Side-chain preferences of a minibinder against a PIN domain-containing protein

The target is a PIN domain-containing protein, or possibly one domain of it. Its site is mostly helical and mixes aromatic and aliphatic side chains with charged ones.

Target sequence: MAAYTTDAVSLLVYLVDALPQEADQVFAEAEAGETVIKTPSTAIAEVLYSVSRDKDIRGISLTGTPEDARQALVGNGPISVAPVGNAELAEYAQLLDEFSIHDGLIVASHRAQETDAILTTDGVISNAGYKTIWE

Starting 77-residue minibinder: NKEEEEEKKLKEGKEKLKELEEIAEEYEKSKDRQEKVELVKEYFATELELHNIMFEVEDEEIKDELAEGFDEIVREN

Computed backbone of the complex, before any changes:
């Protein structure tokens, strides 16, 4: 079963139903239980806060409560929350100074969770040689 | 007193923003791998504490002030 790591931006775009075709297919497969999408707990917290502020994503307003978003993503949705624990910190130690603190967490989670690719729009991650999916 | 509670949350949130900034600075200056790993652990724990404070705040102006402070830290780090 394929597994993916996603970041907060990708989750926000998913919530407003604006994912590009390739990313949309991965999320659809996860909704069907055919793949696993993982994200660090801090990324979920960032998404829930953005929802609480009714932030606009791609010109579309995030509506609903943070609990609605939690249910849509994790409770009844396609996202598994990955820990920020010893395994992730060990991978982070190998990545020191290669990425910003926040990008480094996503890559560390990807490596520790042994996911197949990263759902992200971030060119820095793809330019570093990691497999990314967005289109 | 609700107003007093909200002002305390603003103060607590600003303290967390300062902590994030200081941890990020220590991270960038450190040359010790073990120290950098501990700083990252502290950074993300502090970030979650900040988000918890931001969820508890009801005053929209206070929410916006803390959010802008956090957005700036993310842009820098």
């Amino acid at each position: 079963m394929a597994a993916y790591t996603t970041d907060a931006v990708s989750l926000l775009v998913y919530l407003v139903d604006a994912l590009p075709q390739e990313a949309d297919q991965v999320f659809a497969e996860a909704e069907a239980g055919e793949t696993v999408i993982k994200t660090p707990s801090t990324a979920i917290a960032e998404v829930l806060y953005s929802v609480s502020r009714d932030k606009d994503i791609r010109g579309i307003s995030l509506t609903g409560t943070p609990e609605d978003a939690r249910q849509a993503l994790v409770g009844n949705g396609p996202i598994s929350v990955a820990p920020v624990g010893n395994a992730e910190l060990a991978e982070y130690a190998q990545l020191l100074d290669e990425f910003s603190i926040h990008d480094g967490l996503i890559v560390a989670s990807h490596r520790a969770q042994e996911t197949d690719a990263i759902l992200t729009t971030d060119g820095v991650i793809s330019n570093a040689g990691y497999k990314t999916i967005w289109e | 007193n609700k107003e007093e509670e909200e002002e305390k949350k603003l103060k607590e949130g600003k303290e967390k923003l300062k902590e994030l900034e200081e941890i990020a600075e220590e991270y960038e200056k450190s040359k010790d791998r073990q120290e950098k790993v501990e700083l990252v652990k502290e950074y993300f724990a502090t970030e979650l504490e900040l988000h918890n404070i931001m969820f508890e705040v009801e005053d929209e102006e206070i929410k916006d002030e803390l959010a802008e402070g956090f957005d700036e830290i993310v842009r820098e780090n």

All structures and mutation effects described here are computed rather than measured. Each candidate is built on, and compared with, the best design so far. Residues belong to the binder unless assigned to the target.

1. The first candidate changes alanine 67 to leucine in helix 3, where alanine rests against target Tyr49 and Arg53. The binder is predicted to bind better, and the mutation is kept. Leucine retains both partners, while the Glu60 backbone gains a hydrogen bond to target Arg53 and Asp71 a salt bridge to target Lys55, so the benefit may be indirect.

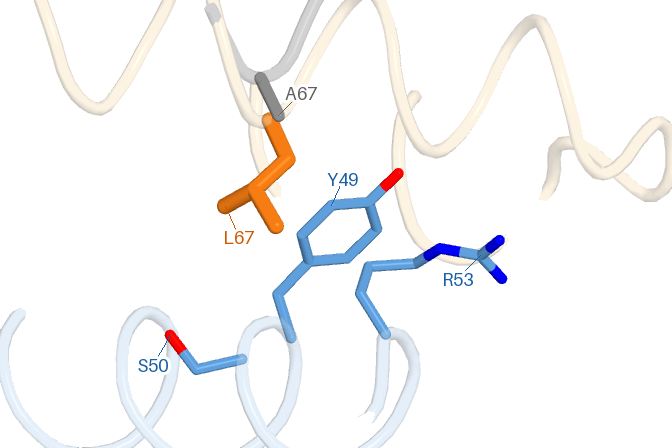
Alanine 67 (gray) to leucine (orange), with target Tyr49, Ser50 and Arg53 in blue. These views use one predicted model apiece and draw its polar contacts as dashes; the discussion ignores those that don't recur across predictions.

2. Lysine 63 to leucine alters a helix 3 residue that lies against target Tyr49 and Arg53, its backbone hydrogen-bonded to the former. With this mutation, the modelled complex seems more loosely bound. No reliable pose emerges, though a flexible polar side chain may suit this spot better.

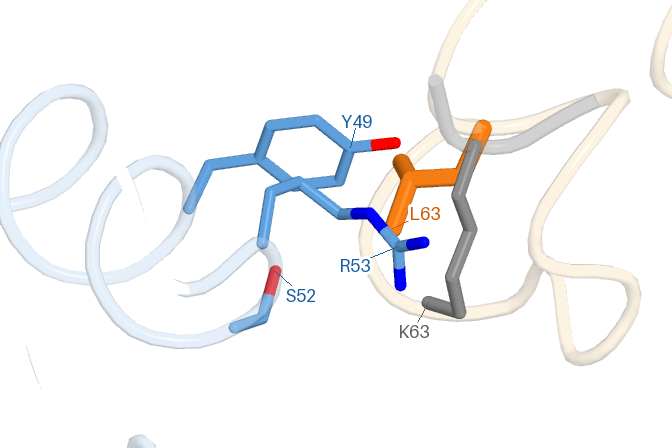
Lysine 63 to leucine, overlaid on the earlier pose beside target Tyr49, Ser52 and Arg53.

3. Tyrosine 27 to phenylalanine affects helix 1, where tyrosine contacts target Leu96 and Ile101 and hydrogen-bonds to the backbone of target Asp97. Following the change, the complex is predicted to be less stable. The ring now meets target Tyr92 and Ile101, but lacks the hydroxyl that probably anchors it.

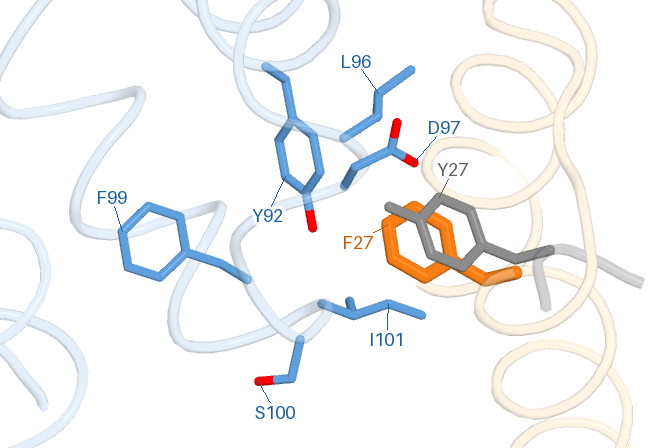
Tyrosine 27 to phenylalanine, near target Tyr92, Leu96, Asp97 and Ile101.

4. Histidine 51 to serine and phenylalanine 55 to arginine come together in helix 2. His51 touches target Ala45, and Phe55 target Leu48, Tyr49 and Pro66. Under these mutations, predicted binding is far worse, and the binder's placement is uncertain. Putting a charge into a nonpolar patch is a plausible cause, although neither change is isolated.

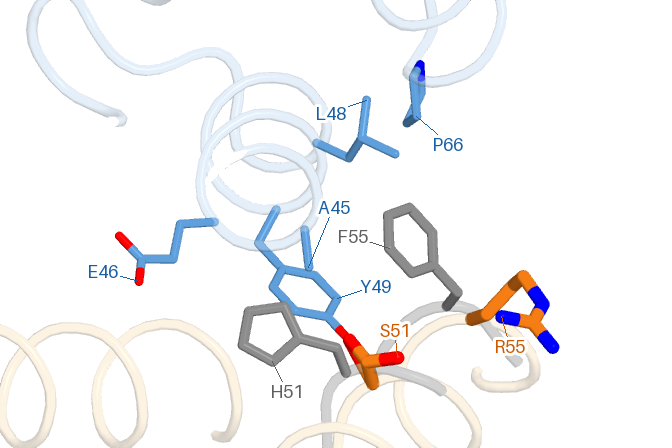
Histidine 51 to serine and phenylalanine 55 to arginine, with target Ala45, Leu48, Tyr49 and Pro66.

5. Tyrosine 27 to valine is paired with valine 37 to phenylalanine in helix 2. Both original residues touch target Leu96, and Val37 also meets target Ala93. The computed verdict on binding is strongly unfavorable. Without a dependable pose, lost reach at 27 and crowding at 37 remain conjectures.

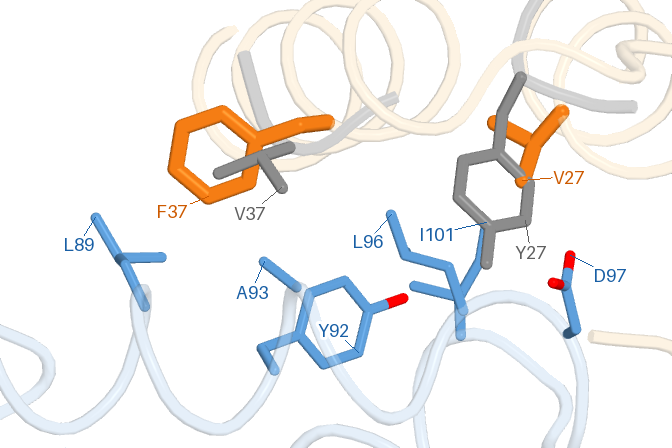
Tyrosine 27 to valine and valine 37 to phenylalanine, around target Tyr92, Ala93 and Leu96.

6. Glutamate 60 to proline replaces a helix 3 residue holding target Arg53 through a salt bridge and a backbone hydrogen bond. Once proline is present, expected affinity is lower. The hydrogen bond survives, but the salt bridge disappears and Val37 leaves target Leu96; either loss could contribute.

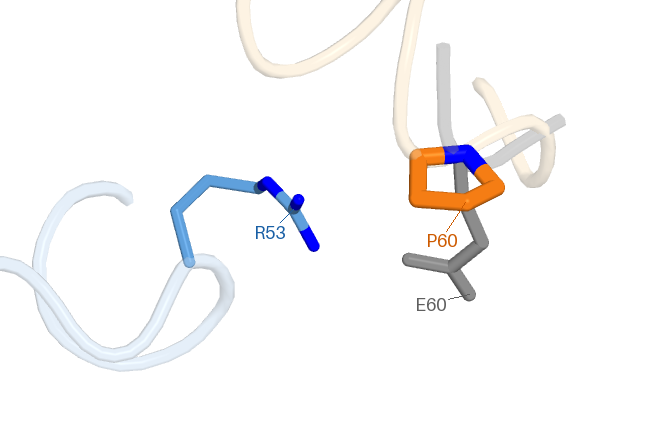
Glutamate 60 to proline, beside target Arg53.

7. Valine 40 to alanine shortens a helix 2 side chain resting on target Tyr92. This is predicted to make the design bind worse. The pose is unresolved, but alanine presumably covers less of the aromatic ring.

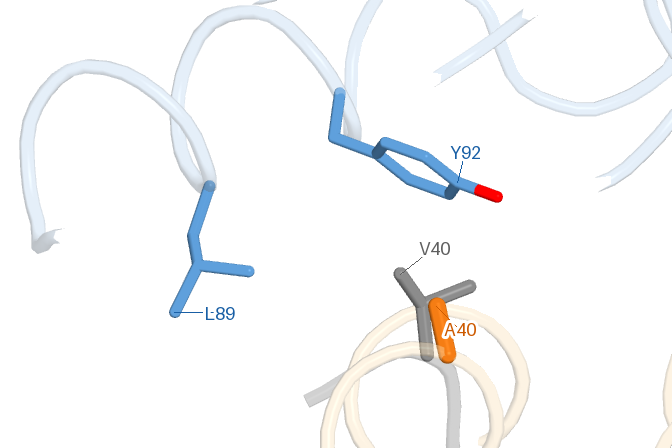
Valine 40 to alanine, with target Leu89 and Tyr92.

8. Lysine 36 to leucine accompanies phenylalanine 44 to tryptophan in helix 2. Lys36 touches target Leu96 and pairs with target Asp97, while Phe44 sits among target Thr42, Ile101 and Leu105. With both mutations, the modelled complex seems looser and has no trustworthy pose. The missing charge, the larger ring or both may be responsible.

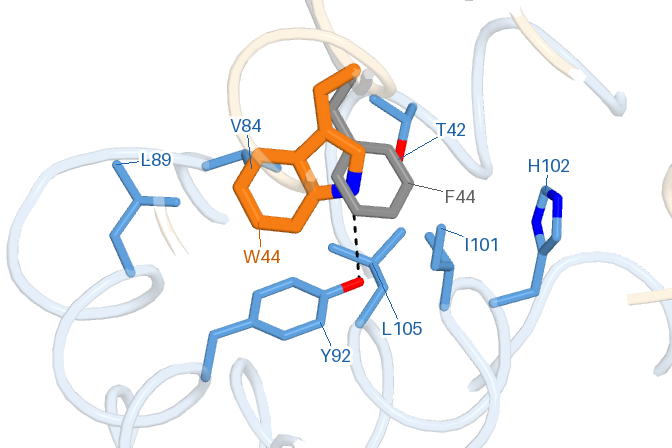
Phenylalanine 44 to tryptophan, among target Thr42, Ile101, His102 and Leu105.

9. Leucine 67 to glycine removes the side chain lying against target Tyr49 and Arg53. Following this mutation, the complex is computed to be more stable, and glycine is carried forward. It only grazes those residues, while target Arg53 trades its contacts with Glu60 and Lys63 for salt bridges with Glu68 and Asp71. Since both enlarging and shrinking residue 67 help, the surrounding polar contacts may matter more than its size.

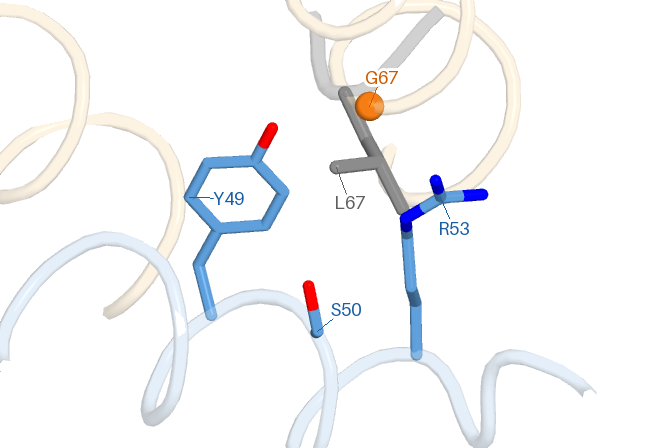
Leucine 67 to glycine, facing target Tyr49, Ser50 and Arg53.

10. Leucine 39 to alanine joins glutamate 47 to histidine in helix 2. Leu39 has no persistent target contact, whereas Glu47 lies near the like-charged target Glu46. Under this pair, predicted binding is better, and both are kept. His47 contacts target Thr42 and hydrogen-bonds to target Glu46, while Ala39 remains unengaged. Relief of repulsion is a likely explanation, though the mutations are not tested apart.

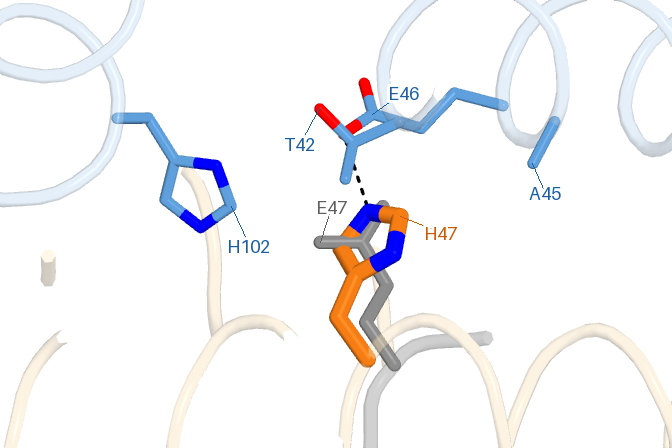
Glutamate 47 to histidine, near target Thr42 and Glu46.

11. Leucine 66 to threonine and phenylalanine 70 to leucine alter helix 3, where Leu66 brushes target Tyr49 and Phe70 leans on target Glu46. The computed effect on binding is strongly unfavorable, and no pose is reliable. These modest contacts do not readily explain so large a loss.

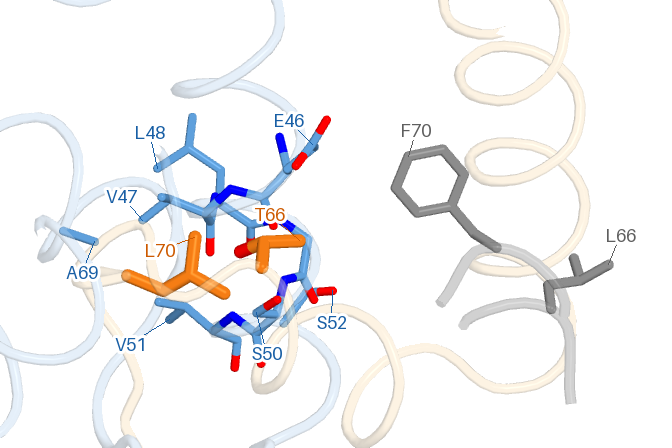
Leucine 66 to threonine and phenylalanine 70 to leucine, overlaid on the earlier pose near target Glu46 and Tyr49.

12. Glutamate 28 to tyrosine in helix 1 comes with glutamate 68 to aspartate in helix 3. Glu28 has no lasting target partner, and Glu68 pairs with target Arg53. Once both are in place, expected affinity is higher, making this the best design so far. Tyr28 reaches target Ile101, Asp68 keeps the salt bridge, and the Asn77 backbone bonds to target Ser100, although Leu48 leaves target Thr42. The added packing may help, but the credit cannot be divided.

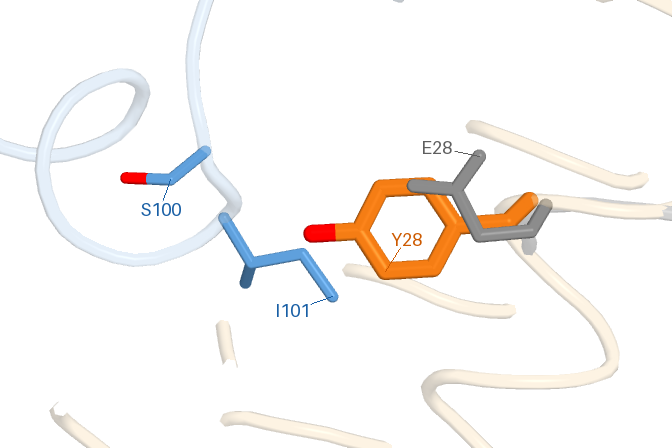
Glutamate 28 to tyrosine, beside target Ser100 and Ile101.

13. Methionine 54 to isoleucine changes a helix 2 contact with target Tyr49. This candidate is predicted to bind far worse. Isoleucine still touches that tyrosine, but His47 loses target Thr42 and its bond to target Glu46, and Phe55 exchanges target Leu48 for target Ser52. Branching near the backbone may shift how the helix sits.

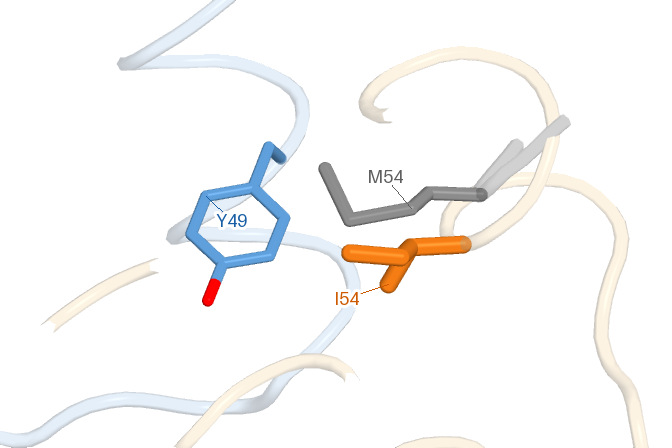
Methionine 54 to isoleucine, against target Tyr49.

14. Valine 40 to alanine returns in the newer background, where valine still meets target Tyr92. With alanine, the modelled complex again seems more loosely bound. The contact persists, but Phe44 moves from target His102 toward target Tyr92, and Tyr27 loses its bond to target Asp97. Valine's bulk probably keeps these neighbors positioned.

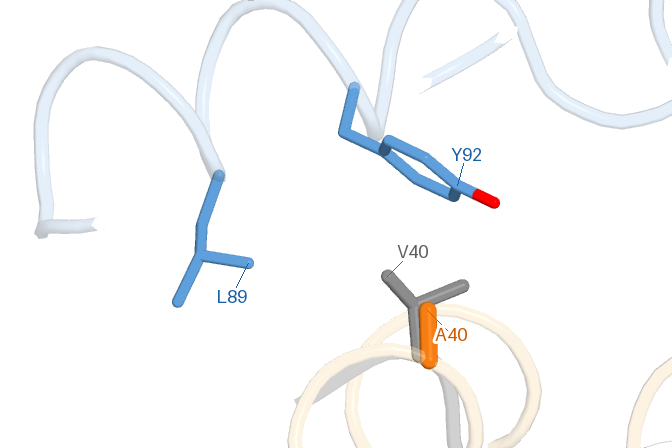
Valine 40 to alanine, beside target Leu89 and Tyr92.

15. Arginine 33 to lysine exchanges a helix 2 residue touching target Leu96. Following the exchange, predicted stability is about equal, and arginine stays. Lysine makes the same contact, suggesting that either long side chain serves.

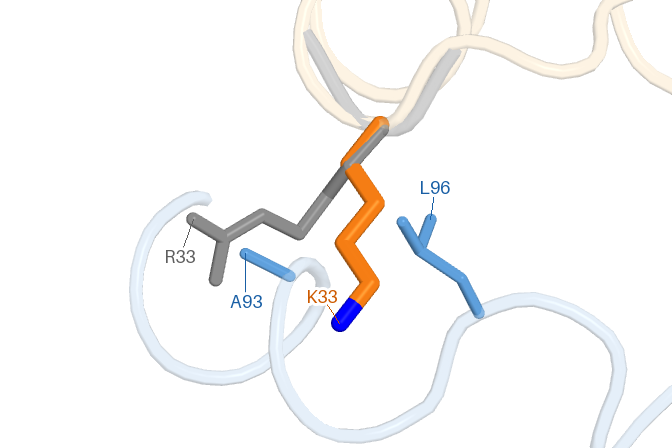
Arginine 33 to lysine, near target Ala93 and Leu96.

16. Histidine 51 to valine is combined with phenylalanine 70 to tyrosine. Both original residues touch target Glu46, and His51 also meets target Ala45. Under these mutations, computed binding is worse. Val51 retains only target Ala45, Tyr70 turns to target Tyr49, and His47 loses its hydrogen bond. Withdrawal from target Glu46 may explain the joint result.

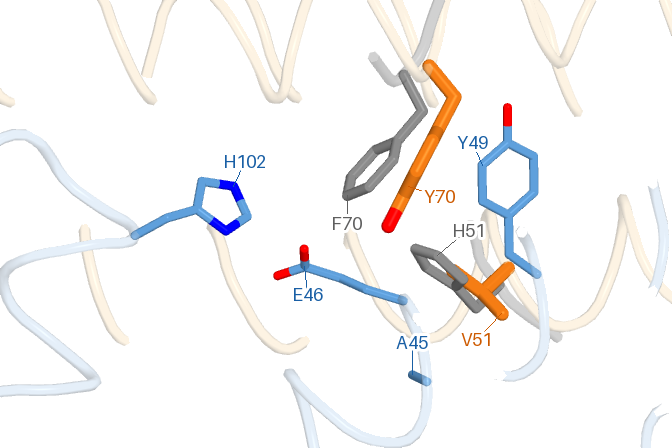
Histidine 51 to valine and phenylalanine 70 to tyrosine, with target Ala45, Glu46 and Tyr49.

17. Tyrosine 27 to threonine replaces the residue spanning target Tyr92, Leu96 and Ile101 and bonding to the target Asp97 backbone. The predicted effect on binding is strongly unfavorable. Threonine keeps only target Ile101, and Val37 loses target Leu96. A hydroxyl apparently does not suffice without the ring's reach.

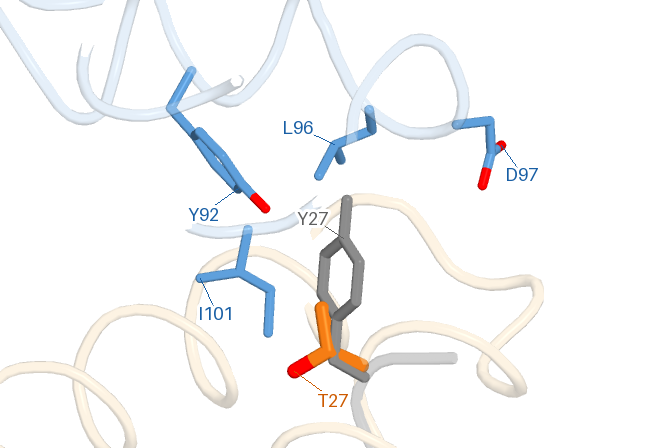
Tyrosine 27 to threonine, among target Tyr92, Leu96, Asp97 and Ile101.

18. Tyrosine 27 to phenylalanine and methionine 54 to isoleucine together alter partners of target Asp97 and Tyr49, respectively. Once both are present, expected affinity is far lower. Phe27 touches target Tyr92 and Ile101 without the hydrogen bond, Ile54 stays on target Tyr49, and His47 leaves target Thr42. Each mutation is unfavorable alone, so both probably contribute.

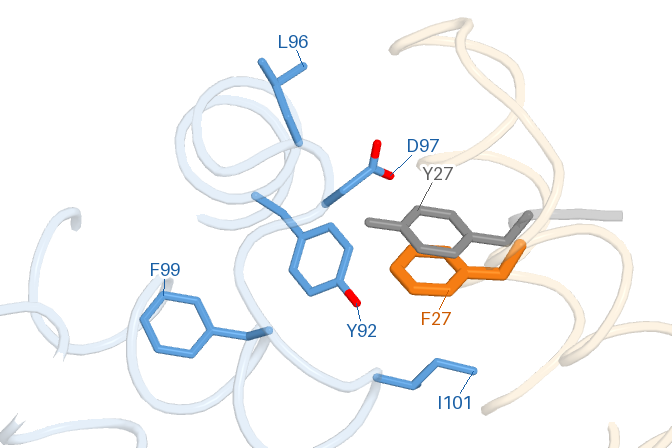
Tyrosine 27 to phenylalanine, with target Tyr92, Leu96, Asp97 and Ile101.

The best design overall is candidate 12, predicted to bind far better than the start and with a confidently modelled interface. It differs from the start by Tyr28, Ala39, His47, Gly67 and Asp68.

Final sequence: NKEEEEEKKLKEGKEKLKELEEIAEEYYKSKDRQEKVEAVKEYFATHLELHNIMFEVEDEEIKDELGDGFDEIVREN

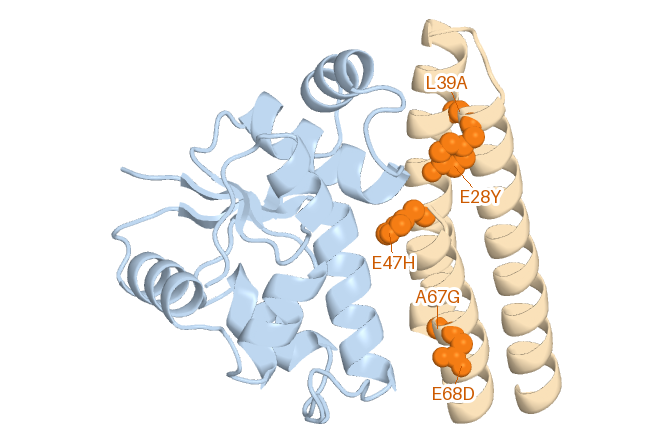
The final complex, with the target pale blue, the binder pale orange and side chains that differ from the start as orange spheres.

The predictions favor a binder that covers the nonpolar surface around target Tyr92, Leu96 and Ile101, using tyrosine at 27 for both packing and hydrogen bonding, and valine rather than alanine at 40. Flexible Met54 suits target Tyr49, and Lys63 is preferred to leucine. Val37, Phe44, His51, Phe55, Phe70 and Tyr28 add packing, though they are tested only in paired mutations. Among polar partners, the favored design sets histidine 47 against target Glu46, lysine 36 against target Asp97, and acids at 64, 68 and 71 around target Arg53, with glycine at 67. Position 33 accepts arginine or lysine. The predictions argue against removing the ring or hydroxyl at 27, shrinking 40 or placing isoleucine at 54, and more tentatively against an acid at 47 or a charge at 55.